The target is the BspA family leucine-rich repeat surface protein of Mycoplasma mycoides.

Target sequence: MDEMFYGATNFDQDISNWNTENVKSMSGLFAGAENFNQSLNSWNVSKVTQMSYMFHEAKKFNQHLDKWNVSSVIDMESMFLSAESFNGKIDNWNVQNVNKLGEMFLSAVKFSQNLSKWKIKENVFENSRNIFNKTYGYEREVSEAWRRNK

Starting minibinder: MSEAALPALMAFNQAFHKLYEYVREQGRSGRSRLTIEEMFRKYDEVFEELGAEFDEATARARAAEKLGTDDEELIDLMVEALRKSAEYREAAR

Structure prediction before any mutation:
């Protein structure tokens, strides 16, 4: 399903009933879909390995994703980069298999979920740049928690 | 998160986003030699020289020096992001 709605600025149709159970990659799926804000929480993403840029510049998207099983995902680089409205629940995600987190929440202006319980591979955390905007407070609290959760 | 910390985080995020978008827009128009990655490195260098305590005059001098520019809007945006960062950290105590 890679880039299926890439740059689809006016797309905002209810696609919650799509069968995604065999999808393995959703890279860039809603990148630049600036008006998209439909619920995707019913999607079966359990076989997805690639979610890089999935909501990059999806400026209105703000839906909970707490029912997603992301345990097979390897790449979340820039997944919510400039997703200016996103503050959906994702604190329960199992991200232990993720290898890339760079820029995941960079310029996600409204994002404030507590990710302190995430367990991140040490080499991934050390090698992922600019995961959050740089308050030198919020992201430090999260990264300190991640270091403890090894 | 404390009651005061969330509004301060949102204010910071808005300021940081304006800095990010300004540099990105300048790059797309060809008016800037500064990449997003370079801007973030310089932001980090200014923060490291300031430390946790924000002082506007010092922040402005360091931002101008590290950015190597006379673009006052870019300097203003970086200083504002650093100011809001400090305000968040104070509110989060």
């Amino acid at each position: 399903m890679d880039e299926m709605f890439y740059g689809a600025t006016n797309f905002d149709q209810d696609i919650s009933n799509w069968n995604t159970e065999n999808v393995k990659s959703m890279s860039g799926l809603f990148a630049g879909a600036e008006n998209f804000n439909q619920s995707l929480n019913s999607w079966n993403v359990s076989k997805v390995t690639q979610m890089s840029y999935m909501f990059h510049e999806a400026k209105k998207f703000n839906q909970h994703l707490d029912k997603w099983n992301v345990s097979s995902v390897i790449d979340m680089e820039s997944m919510f980069l400039s997703a200016e409205s996103f503050n959906g629940k994702i604190d329960n995600w199992n991200v232990q298999n993720v290898n890339k987190l760079g820029e995941m929440f960079l310029s996600a202006v409204k994002f404030s979920q507590n990710l302190s319980k995430w367990k991140i591979k040490e080499n991934v955390f050390e090698n992922s740049r600019n995961i959050f905007n740089k308050t030198y407070g919020y992201e430090r609290e999260v990264s300190e928690a991640w270091r403890r959760n090894k | 998160m404390s009651e005061a910390a969330l509004p301060a985080l949102m204010a910071f995020n808005q300021a940081f986003h304006k800095l990010y978008e300004y540099v990105r827009e300048q790059g797309r128009s060809g008016r800037s030699r500064l990449t997003i990655e370079e801007m973030f490195r310089k932001y980090d260098e200014v923060f490291e020289e300031l430390g946790a305590e924000f002082d506007e005059a010092t922040a402005r001098a360091r931002a101008a020096e590290k950015l190597g520019t006379d673009d006052e809007e870019l300097i203003d945006l970086m200083v504002e992001a650093l100011r809001k960062s400090a305000e968040y950290r104070e509110a989060a105590r």

All structures and effects on binding described here were computed with a model, and none was measured.

Round 1 tested F47N in helix 2 of the binder, and predicted affinity was far lower than for the starting design. F47 had rested against target Y136, whereas the asparagine variant could not be placed reliably on the target. A small polar amide probably made a poor substitute for a ring lying against a tyrosine. The starting design remained the current lead.

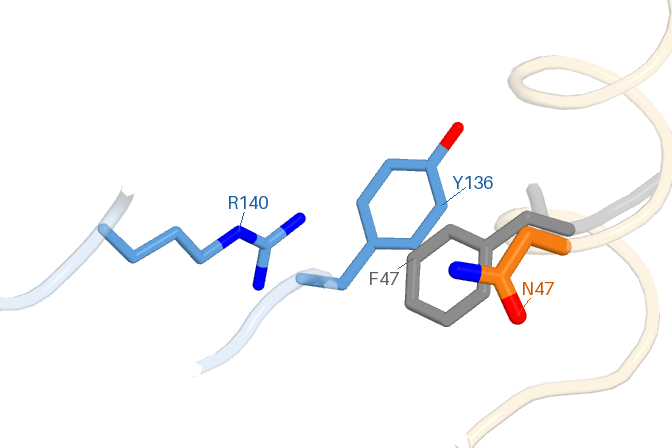
F47N overlaid on the earlier design's pose near target Y136 and R140, with the old side chain in gray, the new one in orange and target residues in blue. Here and below, any dashes link polar atoms that lie close in one sampled model; the text counts only contacts that most of the models share.

Round 2 introduced Q14H/F16Y in helix 1, a pair strongly disfavored by the calculation. Binder Q14 had only grazed target V109, while F16 had packed against target N133 and K134. No dependable binding mode emerged for the variant. The closer involvement of F16 made its added hydroxyl a plausible cause, but the two mutations were not separated, and both were dropped.

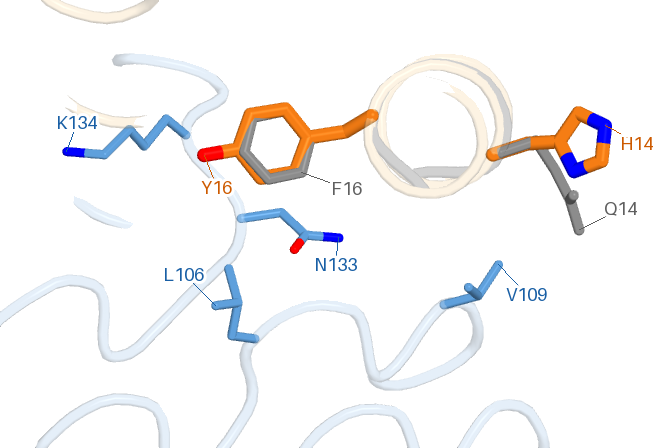
Q14H/F16Y overlaid on the earlier design's pose, with target L106, V109, N133 and K134.

In round 3, M10Q/R41D gave a better predicted binder. In helix 1, M10 had leaned on target K110, and the glutamine only brushed K110 and V109. In helix 2, R41 had lacked a stable partner, but the aspartate formed a salt bridge with target R129, against which binder E37 now packed too. Replacing a positive charge with a negative one near an arginine may have helped, although neither mutation was tested alone. The double mutant became the current lead.

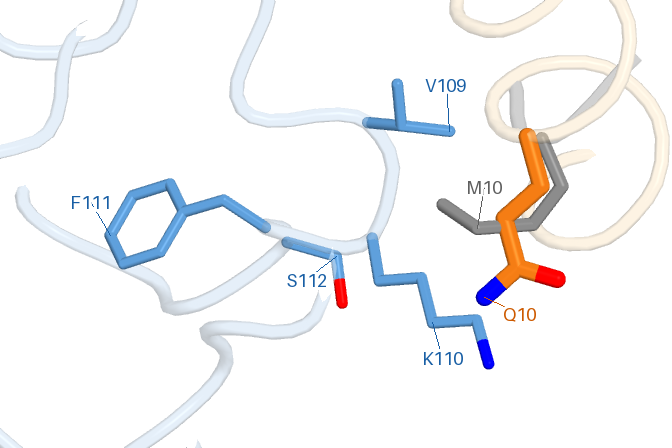
M10Q beside target V109, K110, F111 and S112.

Round 4 tried L6Q in helix 1, which underperformed the current lead in silico. The leucine had made only glancing contact with target S112. The glutamine hydrogen-bonded to that serine, and binder E37 gained a hydrogen bond to target N130. These contacts did not explain the decline, a reminder that extra hydrogen bonds need not improve a design. L6 was kept.

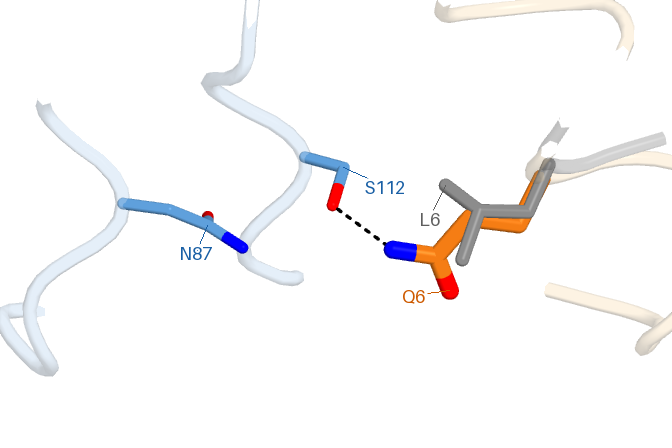
L6Q with target N87 and S112.

R24K, the helix 1 mutation of round 5, was predicted to strengthen binding. Both arginine and lysine formed a salt bridge with target E57, so the contacts gave no clear reason for the gain. The smaller charged group of lysine may simply have fitted better beside this loop glutamate. R24K joined M10Q/R41D in the current lead.

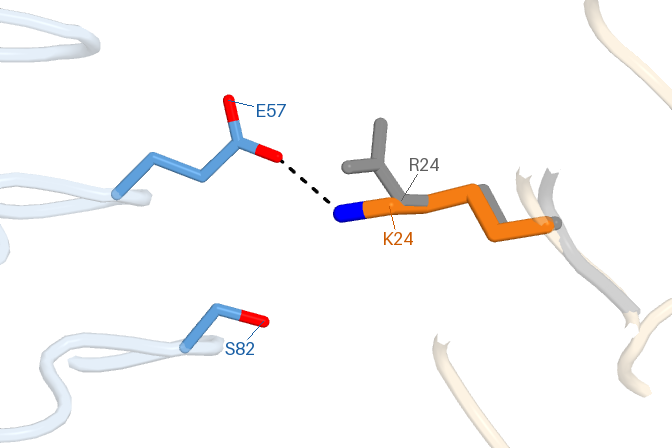
R24K with target E57 and S82.

Round 6 paired two helix 1 mutations, H17V/R28E, and produced a much poorer predicted binder. H17 had hydrogen-bonded to target E84 and S107 while packing against both and against V109. Binder R28 had made no lasting contact. The model found no convincing arrangement for the new complex. Valine is short and its side chain cannot form hydrogen bonds, so losing the histidine was the likelier cause, though the charge reversal could have contributed. Neither mutation was carried forward.

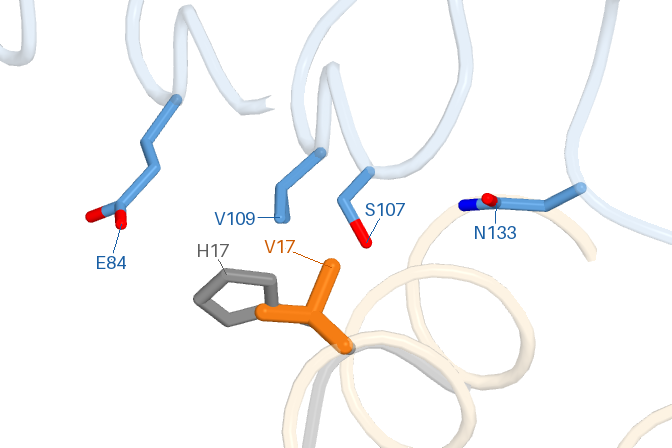
H17V overlaid on the earlier design's pose, with target E84, S107, V109 and N133.

With F12I/K24M in round 7, again in helix 1, predicted affinity fell far below that of the current lead. F12 had lain across target N133, K134 and T135, and K24 had paired with target E57. The variant's position on the target was uncertain. Isoleucine lacks the broad face of a phenyl ring and methionine has no charge to offer a glutamate, so either loss could have mattered. The pair was set aside.

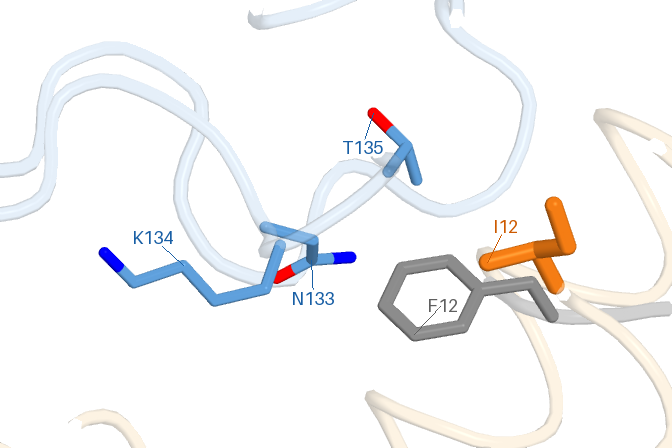
F12I next to target N133, K134 and T135.

Round 8 made the mutation Y88F in helix 4, and the calculation heavily disfavored it. Like the tyrosine, the phenylalanine sat against target T135, G137 and Y138, leaving the drop unexplained by the contacts. Because the two side chains differ only by a hydroxyl, that group presumably mattered, perhaps by suiting the polar surroundings or supporting the binder's own structure. Y88 stayed.

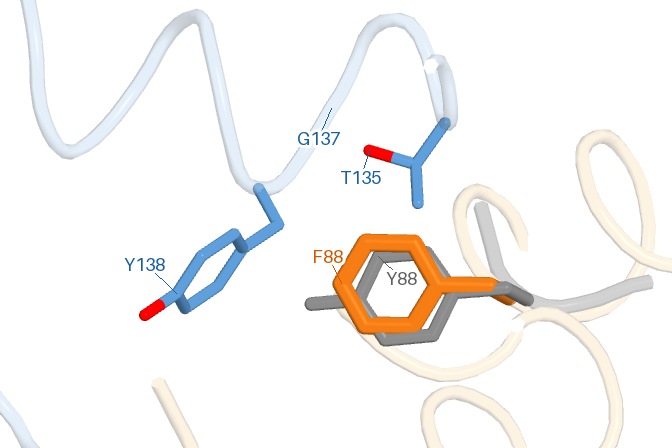
Y88F with target T135, G137 and Y138.

Round 9 tested M1Y/F47S, in the binder's N-terminal loop and helix 2, and the variant underperformed in silico by a wide margin. Y1 kept the methionine's contact with target Y138, added packing against N114, and made backbone-mediated hydrogen bonds with target S112 and E141. Binder L9 also reached target T135. However, S47 lost hold of target Y136, as did binder Y43 and D44, and Y43 gave up its hydrogen bond to the backbone of target K134. Together with round 1, this suggested that F47 helped seat helix 2 on Y136 and that new contacts at the terminus could not compensate. The current lead was unchanged.

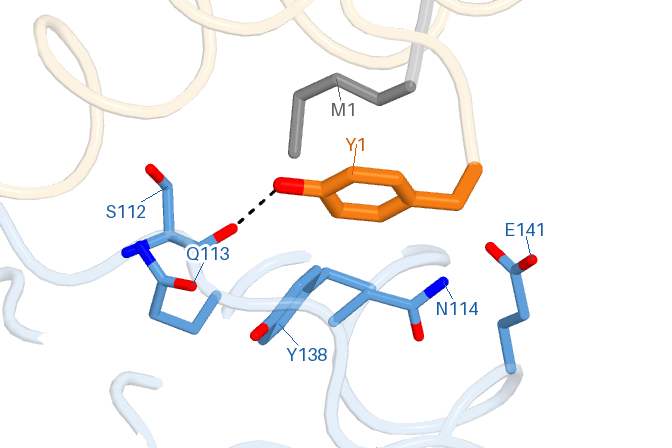
M1Y among target S112, Q113, N114, Y138 and E141.

In round 10, Y20V in helix 1 was predicted to weaken binding greatly. The tyrosine had covered target L106 and S107, and with valine the model could not settle on a bound structure. Although hydrophobic, valine was probably too short to reach this patch, and its branched shape is also less suited to a helix. Y20 was retained.

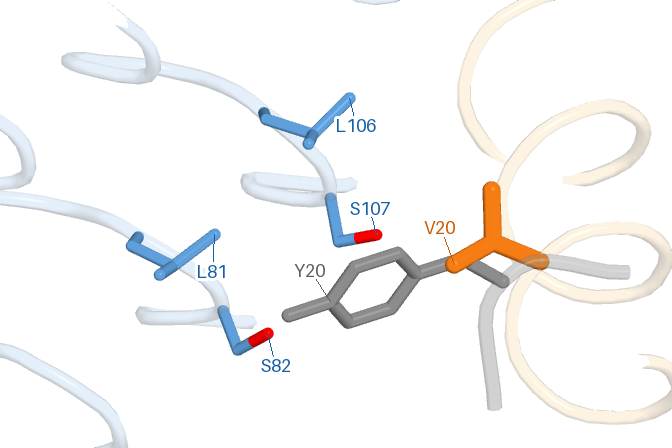
Y20V near target L81, S82, L106 and S107.

Round 11 combined mutations in helices 1 and 4, F16Y/R89W, giving a far poorer predicted binder. Y16 still touched target N133 but exchanged K134 for L106. W89 lay against target Y136 and G137 without the hydrogen bond that arginine had made to the backbone of T135. Contacts along binder helix 2 also shifted: F40 lost its packing and D44 its salt bridge with target K134, and Y43 left target Y136. Instead, binder E48 paired with K134, and F47 met target K134 and T135. This rearrangement seemed to suit the target loop less well, but it could not be assigned to either mutation, and both were discarded.

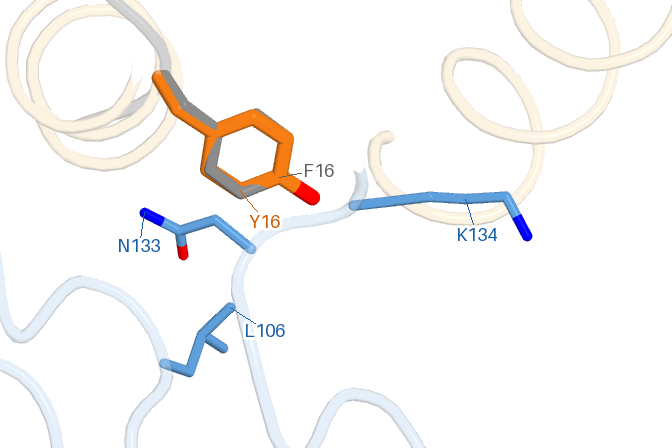
F16Y with target L106, N133 and K134.

Round 12 tested R89M alone, and predicted affinity was sharply lower. The helix 4 arginine had hydrogen-bonded to the backbone of target T135 and rested on Y136, while the methionine variant yielded no trustworthy complex. Methionine can imitate the nonpolar stem of arginine but cannot donate that hydrogen bond. Since tryptophan had also failed to make it, the polar tip of arginine appeared important, and R89 remained.

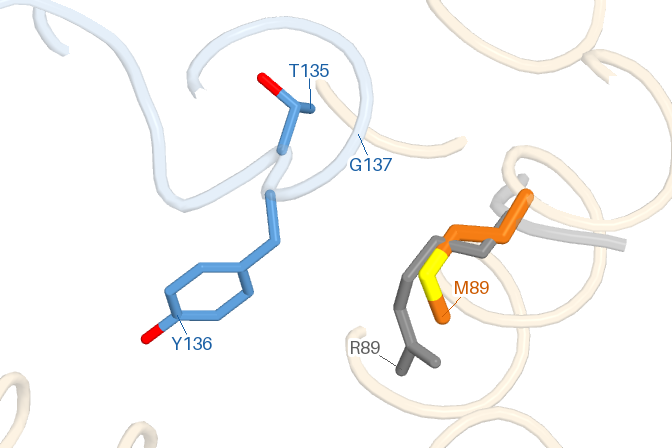
R89M beside target T135, Y136 and G137.

The calculation strongly disfavored F12T/N13M, the neighboring helix 1 mutations of round 13. F12 had spanned target N133 to T135. N13 had linked two target loops, hydrogen-bonding to N133 and to the backbone of V109 while also packing against that valine. The variant could not be positioned with confidence. It lacked both a large ring and a bridging amide, and their separate costs were unknown. The current lead stood.

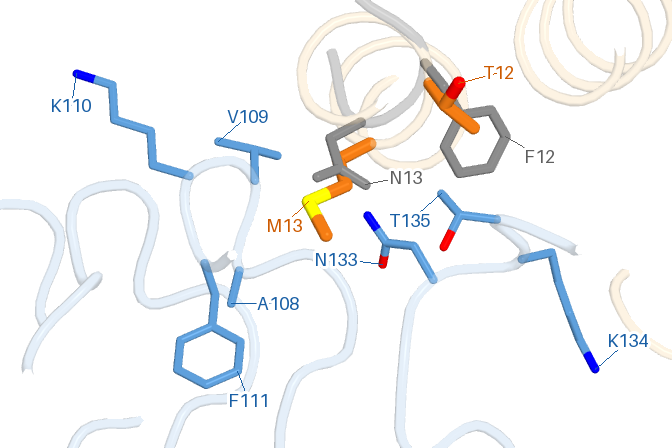
F12T/N13M with target A108 to F111 and N133 to T135.

Round 14 brought F40M to helix 2, and it far outperformed the current lead in silico. Methionine touched the same target residues as phenylalanine had: L106, N130 and K134. The differences lay elsewhere, as binder F16 moved its contact from target K134 to L106 and binder Y20 gained target L81. Binder H17 stopped packing against target S107 but kept its hydrogen bond there, and binder S85 lost its hydrogen bond to the backbone of target T135. The flexible methionine may have let the nearby rings settle more closely onto the target's leucines. F40M was added to the current lead.

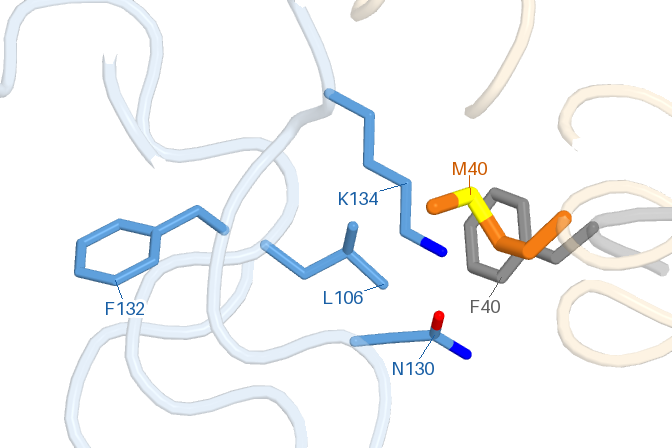
F40M among target L106, N130, F132 and K134.

Round 15 applied H17V/Y88F to helices 1 and 4, and the pair was predicted to weaken binding severely. H17 had supplied hydrogen bonds to target E84 and S107, and Y88 had lain against target T135, G137 and Y138. No reliable bound structure was obtained. Y88F had already been costly alone, so this result could not establish how much H17V contributed. Neither was adopted.

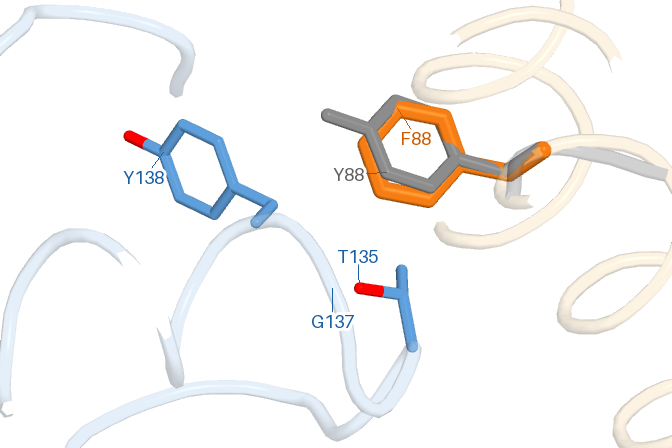
Y88F overlaid on the earlier design's pose, with target T135, G137 and Y138.

In round 16, L9F/F12T in helix 1 left predicted affinity much lower. F9 kept the leucine's contacts with target S112 and Y138 and added T135, but T12 touched only T135, giving up target N133 and K134. Elsewhere, binder F16 regained target K134 and binder D41 formed a salt bridge with target R129. Binder H17 and Y43 lost their hydrogen bonds to target E84 and the K134 backbone, respectively, and binder Y20 left target L81. Every variant lacking F12 had fared much worse, which pointed to a need for its ring, although each also carried a second mutation. The pair was not kept.

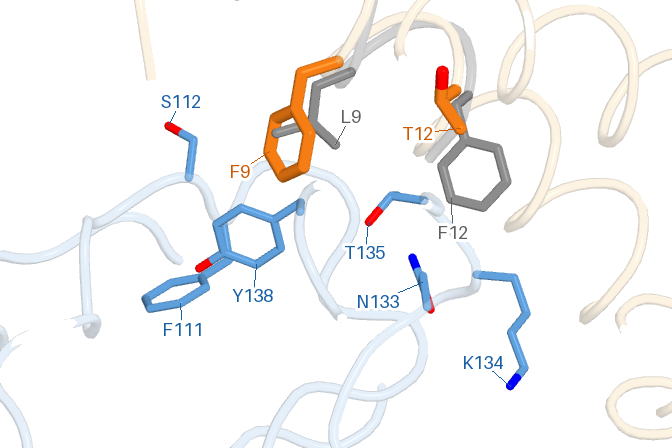
L9F/F12T with target F111, S112, N133, K134, T135 and Y138.

The best design of the series was the lead from round 14, carrying M10Q/R24K/F40M/R41D, a far better predicted binder than the starting design.

Final sequence: MSEAALPALQAFNQAFHKLYEYVKEQGRSGRSRLTIEEMMDKYDEVFEELGAEFDEATARARAAEKLGTDDEELIDLMVEALRKSAEYREAAR

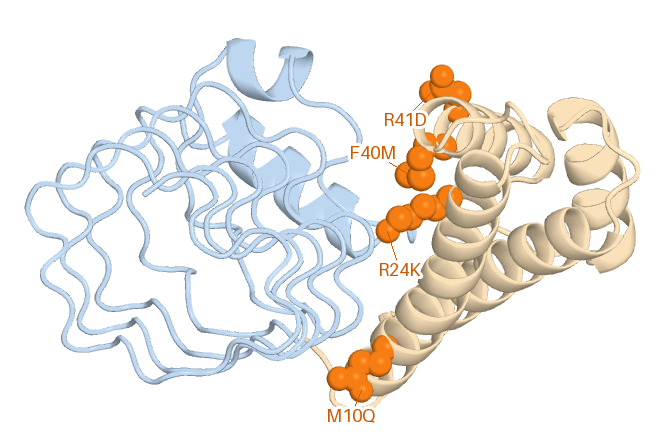
The whole final complex, with the target in pale blue, the binder in pale orange and the side chains that differ from the start as orange spheres.

Overall, the predictions favored a binder that covered the target loop around N133 to G137, and the adjoining Y138, with aromatic side chains: F12 and F16 from helix 1, Y43 and F47 from helix 2, and Y88, complete with its hydroxyl, from helix 4. Polar groups secured the same loop, with binder D44 engaging target K134 and Y136, and binder Y43 and R89 hydrogen-bonding to its backbone. Along helix 1, the preferred design kept an amide at position 13 between target V109 and N133, a histidine at 17 for target E84 and S107, and a tyrosine at 20 over target L81 and L106.

The calculation preferred flexible methionine to phenylalanine at binder position 40, and lysine to arginine at 24, opposite target E57. It favored Q10 and D41 as a pair, although neither held a steady contact in the final complex. It argued against shrinking the interface rings, removing the hydroxyl of Y88, replacing R89 with a hydrophobic residue or putting glutamine at position 6. On the weaker evidence of paired mutations, it also argued against tyrosine at 16 and nonpolar side chains at 13 and 17. Extra contacts near the binder's N-terminus did not raise predicted affinity when the central ones were lost.